Editing a nanobody against an FeS cluster biogenesis protein

The target was an FeS cluster biogenesis domain-containing protein from Bdellovibrionota.

Target sequence: MSDSVIDRDRINTPQIQLEDEARNQLIMMWKFDPTLEDKVFRFSIDGKGCDGFDYACGFDVAHDEDFKVLVEGSENKFFAFDPFAARYMPFVQLDFKQDFQNNTEGFVVTNLAQTDFKGKFWRKDPTKELPLKGQQ

Starting nanobody, numbered sequentially along the chain: QVQLQESGGGLVQPGGSLRLSCAASGSTSGIRWEGWYRQDPGKGRELVALIDTAGRILYAGSVKGRFTISRDNAKNTVYLEMSSLKPEDTAVYYCNALAEVRRGELIRFWGQGTQVTVSS

This is the structural model for those sequences.
């Protein structure tokens, strides 16, 4: 764990392009399953490689440091990003799609800024740095 | 992975009854809720009924009062008792399960479907 603290004041709240089917599924899940009543829907970064970050999403407890975005069509349900995720997932698309090969359906996250974070050298660009407190 | 096997479909006259069964196997401990959807050719799947592991139930308005969903937790099997069947109930009926496969990640698993035909 680094001693450095992420400077949330220098990170913009992410924007979500929420597709109709994903919105309908989220609202139904929150409505039917009371164990989700107090949960947020979290976007997170699961890892990275040469192809950029790997992303995950799912229901989770809220944290004080989260960036929150109201879910369109809900009164009081939120997407959440921790500060690291908020920095590197500034614009995401969320859909709910079939996987015919496995006969399943699930949420699909696309980071619409993904190309900005591919390869080994993107970190050398000062405009893509993680802002830390005490740095300018 | 969750595997779902439907049974009990068939041909029945209007006003008749059928019982559908859906047996779940595989990694079933993560299942939060199960249910039945149905599909007309060329259309999307329409919710029929849902049940969770605590026995909370939701019905589509079109089937409320005529269909009954139930669950046998010991057998990991969900049933749909269909009565007062109408030609409009003709469809492929799909069992589904919504399961937590990783912390917070929910995936919907589908069965292969069973045909219900309500006709003279």

All structures and binding effects described here were computed, and none was measured.

The first variant changed binder Gly104 to Thr, in CDR3, and its predicted grip on the target loosened greatly. Gly104 had made a backbone-to-backbone hydrogen bond with Phe59, on a target strand, whereas the variant could not be placed reliably on the target. Glycine allows close approaches and unusual backbone angles, so the branched threonine may have been too bulky or stiff for this pairing. The starting design remained the incumbent, the best design so far.

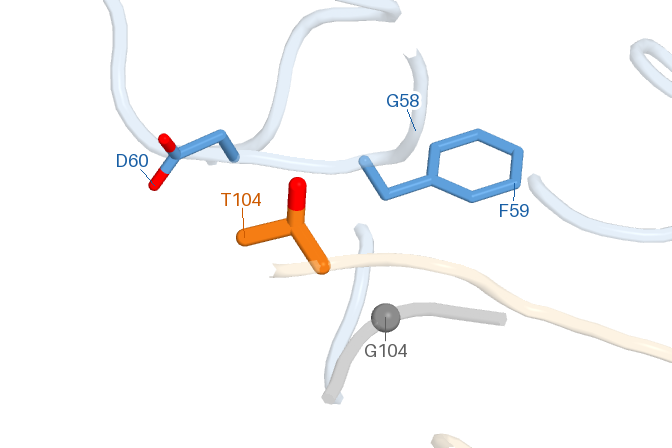
Binder Gly104 to Thr near target Gly58, Phe59 and Asp60, with the old side chain in gray, the new in orange and target residues in blue. Throughout, dashed lines are the polar contacts of just the one model drawn; the text goes by what most predictions agree on, which may be fewer bonds.

Under Trp33 to Ser in CDR1 and Arg108 to Gln in CDR3, the modelled interface became far weaker. Binder Trp33 had rested against Met29 and Phe32 of a target helix. Binder Arg108 had hydrogen-bonded to target Gln25 and engaged target Glu105 through packing, backbone pairing and a salt bridge. No dependable pose emerged. Serine gave up a broad aromatic face and glutamine a positive charge, and either loss could have been responsible. Neither edit was kept.

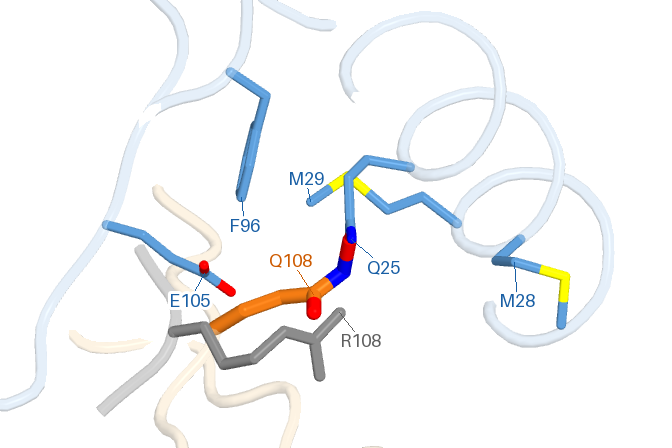
Binder Arg108 to Gln, with target Gln25, Met29, Phe96 and Glu105.

For the variant with Arg32 to Tyr in CDR1 and Glu105 to Asn in CDR3, the computed strength of binding shrank sharply. Binder Arg32 had formed a salt bridge with target Asp33 and a hydrogen bond with Thr35, while the binder's Glu105 had only grazed target Cys57 and Gly58. The variant's placement was uncertain. Losing the charge pair seemed the likelier cause, though the edits were not separated, and the incumbent stood.

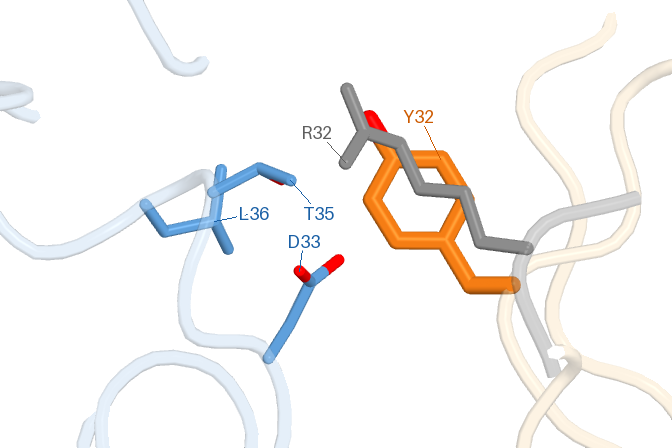
Binder Arg32 to Tyr, with target Asp33, Thr35 and Leu36.

Predicted affinity for Gly104 to Asp with Ile107 to Val, both in CDR3, was badly compromised. The incumbent's bond from Gly104 to target Phe59 and its packing of Ile107 on target Thr104 gave way to a complex with no trustworthy arrangement. As with threonine, a side chain at binder position 104 may have obstructed the backbone pairing, but the shorter valine could also have contributed. Both edits were dropped.

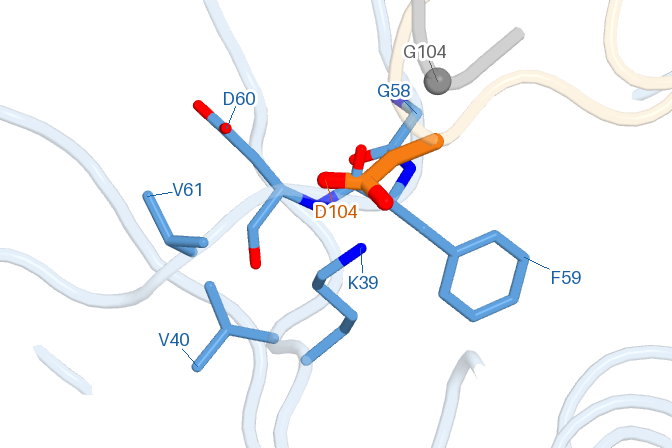
Binder Gly104 to Asp, laid onto the earlier design's pose, with target Gly58, Phe59 and Asp60.

With Leu98 to Pro in CDR3, the modelled grip became much looser. Leucine had packed against target Met29, but proline held no lasting contact, and new packing of binder Arg108 on target Phe96 did not compensate. Proline has little reach and lacks a backbone NH, so it may have both vacated the hydrophobic contact and distorted the base of the loop. Leucine stayed.

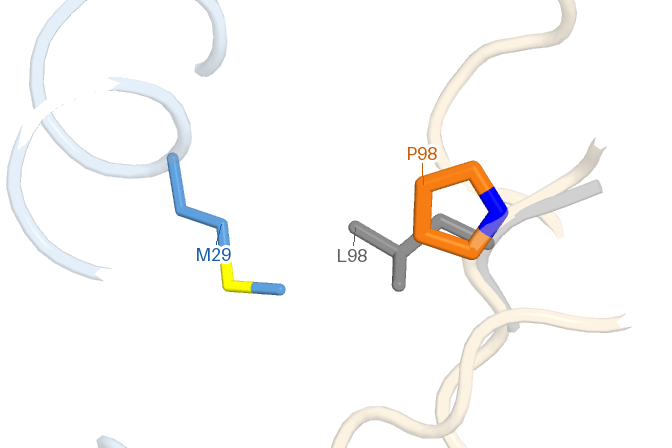
Binder Leu98 to Pro, with target Met29.

Under Asp52 to Asn in CDR2, the predicted interface became stronger. Aspartate had simply lain against target Phe32. Asparagine kept that packing and added a hydrogen bond to the same residue's backbone, while binder Arg56 gained one to the backbone of target Lys31. An amide can donate a hydrogen bond to a backbone carbonyl, which a charged carboxylate cannot, and it costs less to bury beside an aromatic ring. Both properties probably helped. This variant became the incumbent.

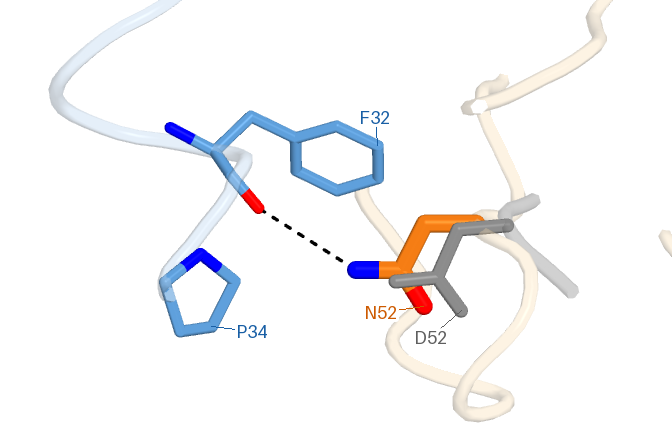
Binder Asp52 to Asn, with target Phe32 and Pro34.

For Gly104 to Pro with Phe109 to Tyr, both in CDR3, the computed strength of binding fell. Proline packed on target Gly58 but lost the backbone bond to Phe59. Tyrosine leaned on target Thr104 as phenylalanine had, and binder Arg56 picked up contact with target Pro34. The broken backbone pairing was the more plausible culprit, consistent with a need for glycine there. The incumbent was retained.

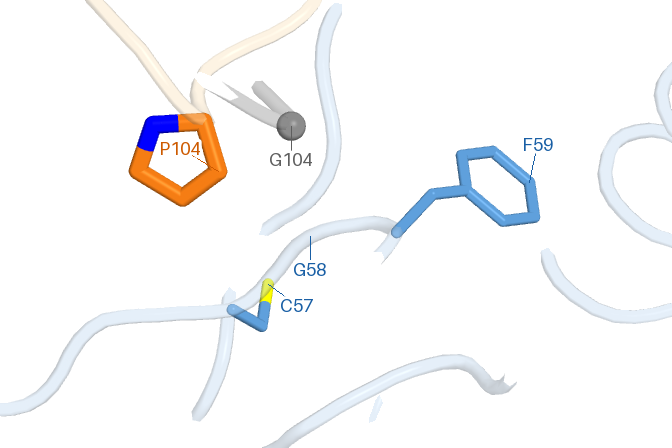
Binder Gly104 to Pro, with target Cys57, Gly58 and Phe59.

Predicted affinity for Leu50 to Val with Arg56 to Leu, both in CDR2, was compromised. The shorter valine no longer reached target Phe32 consistently. Leu56 still packed on that ring but lacked arginine's bond to the target Lys31 backbone, and binder Trp33 lost contact with target Asp33. Thinner packing around Phe32 may have mattered, although the blame could not be divided. Neither edit was carried forward.

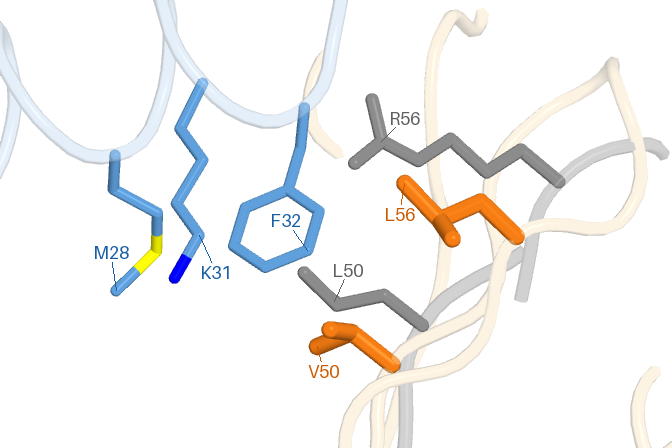
Binder Arg56 to Leu and Leu50 to Val, with target Met28, Lys31 and Phe32.

With Trp33 to Lys in CDR1 and Arg56 to Phe in CDR2, the modelled grip loosened drastically. Trp33 had covered target Met29, Phe32 and Asp33, and Arg56 had engaged target Lys31 and Phe32. The variant found no convincing pose. Lysine, like serine earlier, would be a poor substitute for an indole on this largely nonpolar patch, though each had come with another edit. The incumbent stayed.

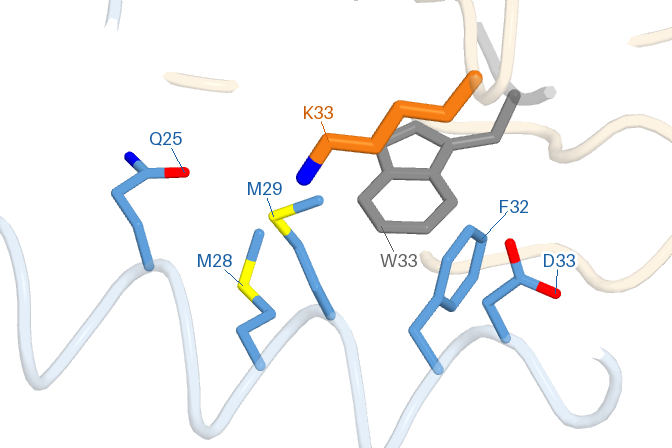
Binder Trp33 to Lys, with target Met28, Met29, Phe32 and Asp33.

Under Ala54 to Val in CDR2 and Leu106 to Phe in CDR3, the predicted interface grew stronger. Binder position 54 had no persistent contact before or after. Leu106 had packed on target Met29 and Phe59, and phenylalanine now lay against Leu36 and Phe59. The larger ring may have filled this hydrophobic space better, but it was not tested alone. Both edits entered the incumbent.

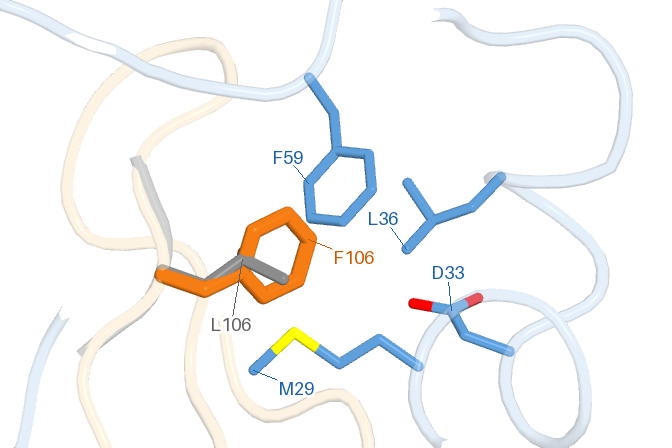
Binder Leu106 to Phe, with target Met29, Leu36 and Phe59.

For Arg56 to Glu in CDR2 with Leu98 to Met in CDR3, the computed strength of binding grew. Glutamate gave up the bond to target Lys31 and only brushed Phe32, while methionine preserved the packing on target Met29. Elsewhere, binder Leu58 gained contact with target Met28, and binder Arg108 with target Phe96. Flexible methionine may have let the surfaces settle together, though neither edit could be credited alone. The Arg56 hydrogen bond was evidently dispensable in this setting. Both edits were kept.

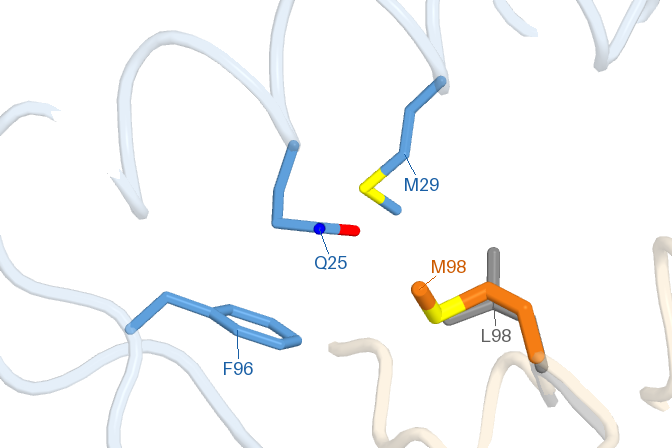
Binder Leu98 to Met, with target Gln25, Met29 and Phe96.

Predicted affinity for Phe109 to Tyr alone, in CDR3, was essentially unaltered. Either ring packed on target Thr104, and the hydroxyl found no new partner. This pointed to Pro104 as the trouble in the earlier pairing, although the background had since changed. The incumbent kept phenylalanine.

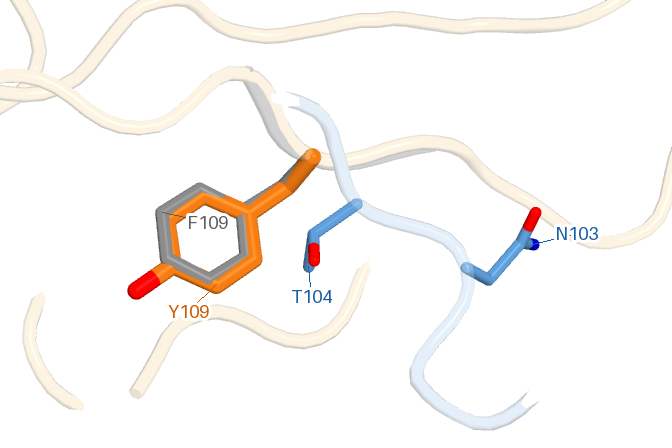
Binder Phe109 to Tyr, with target Asn103 and Thr104.

With Val54 to Gly and Leu58 to Met, both in CDR2, the modelled grip neither tightened nor loosened appreciably. Valine's faint contact with target Pro34 disappeared. Methionine kept leucine's packing on target Met28 and Phe32 and extended it to Lys31. Both changes may have been minor, or they may have offset each other. Neither was adopted.

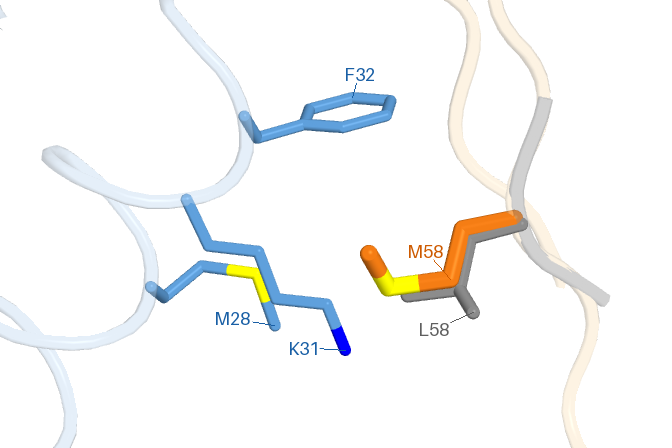
Binder Leu58 to Met, with target Met28, Lys31 and Phe32.

Under Arg108 to Lys in CDR3, the predicted interface stayed about as strong. Lysine retained the hydrogen bond to target Gln25, the packing on Phe96 and the backbone pairing with target Glu105. The salt bridge and packing with that glutamate were lost, as was binder Leu58's contact with target Met28. The salt bridge therefore seemed unnecessary while a long, positive side chain maintained the rest. Arginine remained.

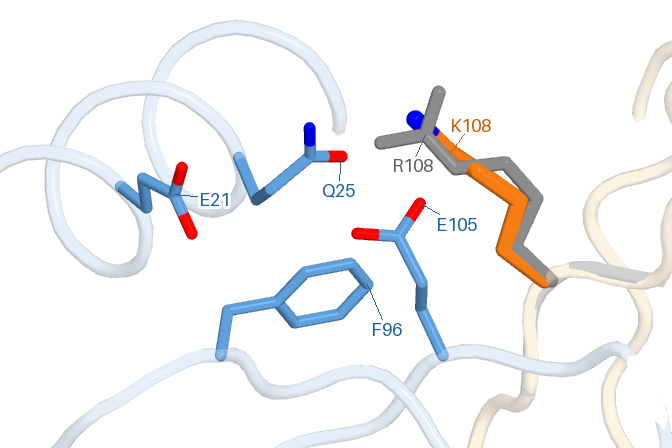
Binder Arg108 to Lys, with target Gln25, Phe96 and Glu105.

For Ile57 to Phe in CDR2 with Ile107 to Tyr in CDR3, the computed strength of binding shrank. Binder position 57 only skimmed target Phe32 either way. Tyr107 packed on target Gly106 instead of Thr104, and binder framework residue Trp110 lost its backbone pairing with target Asn103 and its packing on Asn103 and Glu105. The bulky tyrosine may have pried this segment off the target strand, though it was not tested alone. The incumbent held.

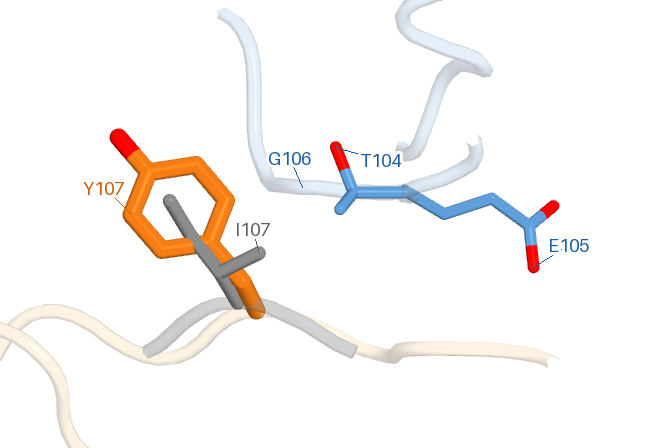
Binder Ile107 to Tyr, with target Thr104, Glu105 and Gly106.

Predicted affinity for Thr28 to Ile in CDR1 was about unaltered. Neither residue stayed in contact with the target, so the added hydrophobic surface presumably had nothing to act on. The edit was not kept.

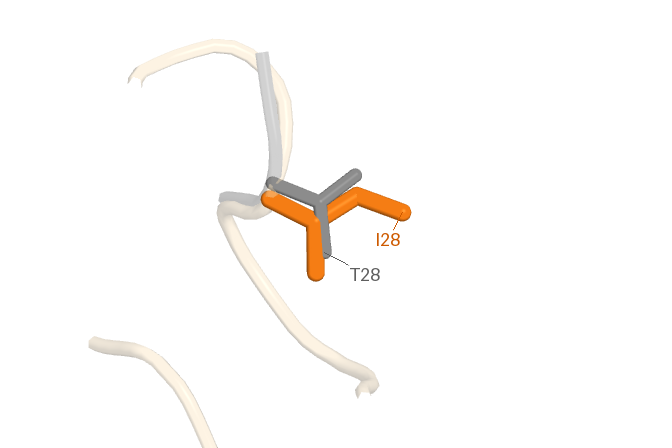
Binder Thr28 to Ile, with no target residue close enough to be drawn.

The best design overall carried Asp52 to Asn, Ala54 to Val, Arg56 to Glu, Leu98 to Met and Leu106 to Phe. It was predicted to bind far better than the start, with a confidently modelled interface.

Final sequence: QVQLQESGGGLVQPGGSLRLSCAASGSTSGIRWEGWYRQDPGKGRELVALINTVGEILYAGSVKGRFTISRDNAKNTVYLEMSSLKPEDTAVYYCNAMAEVRRGEFIRFWGQGTQVTVSS

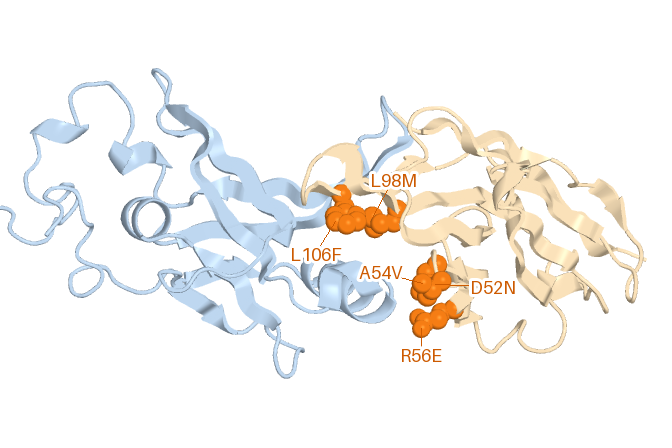
The whole final complex, with the target in pale blue, the binder in pale orange and side chains that differ from the start as orange spheres.

Taken together, the predictions favored hydrophobic cover for the target's Met28, Met29 and Phe32, supplied by binder Trp33, Leu50, Leu58 and Met98, with aromatic Phe106 spanning target Met29, Leu36 and Phe59. They favored a neutral hydrogen-bond donor, binder Asn52, at the target Phe32 backbone, and were consistent with keeping positive Arg32 opposite target Asp33. Along the target's strands, they favored binder Gly104 against Phe59, Ile107 and an aromatic residue at 109 against Thr104, arginine or lysine at 108 beside Gln25 and Glu105, and framework Trp110 and Gly111 bonded to Asn103.

The predictions most clearly disfavored threonine at binder position 104 and proline at 98. With less certainty, because the edits came in pairs, they also argued against other replacements for Gly104, polar substitutes for Trp33, loss of charge at 32 or 108, a shorter residue at 50, and valine or tyrosine at 107.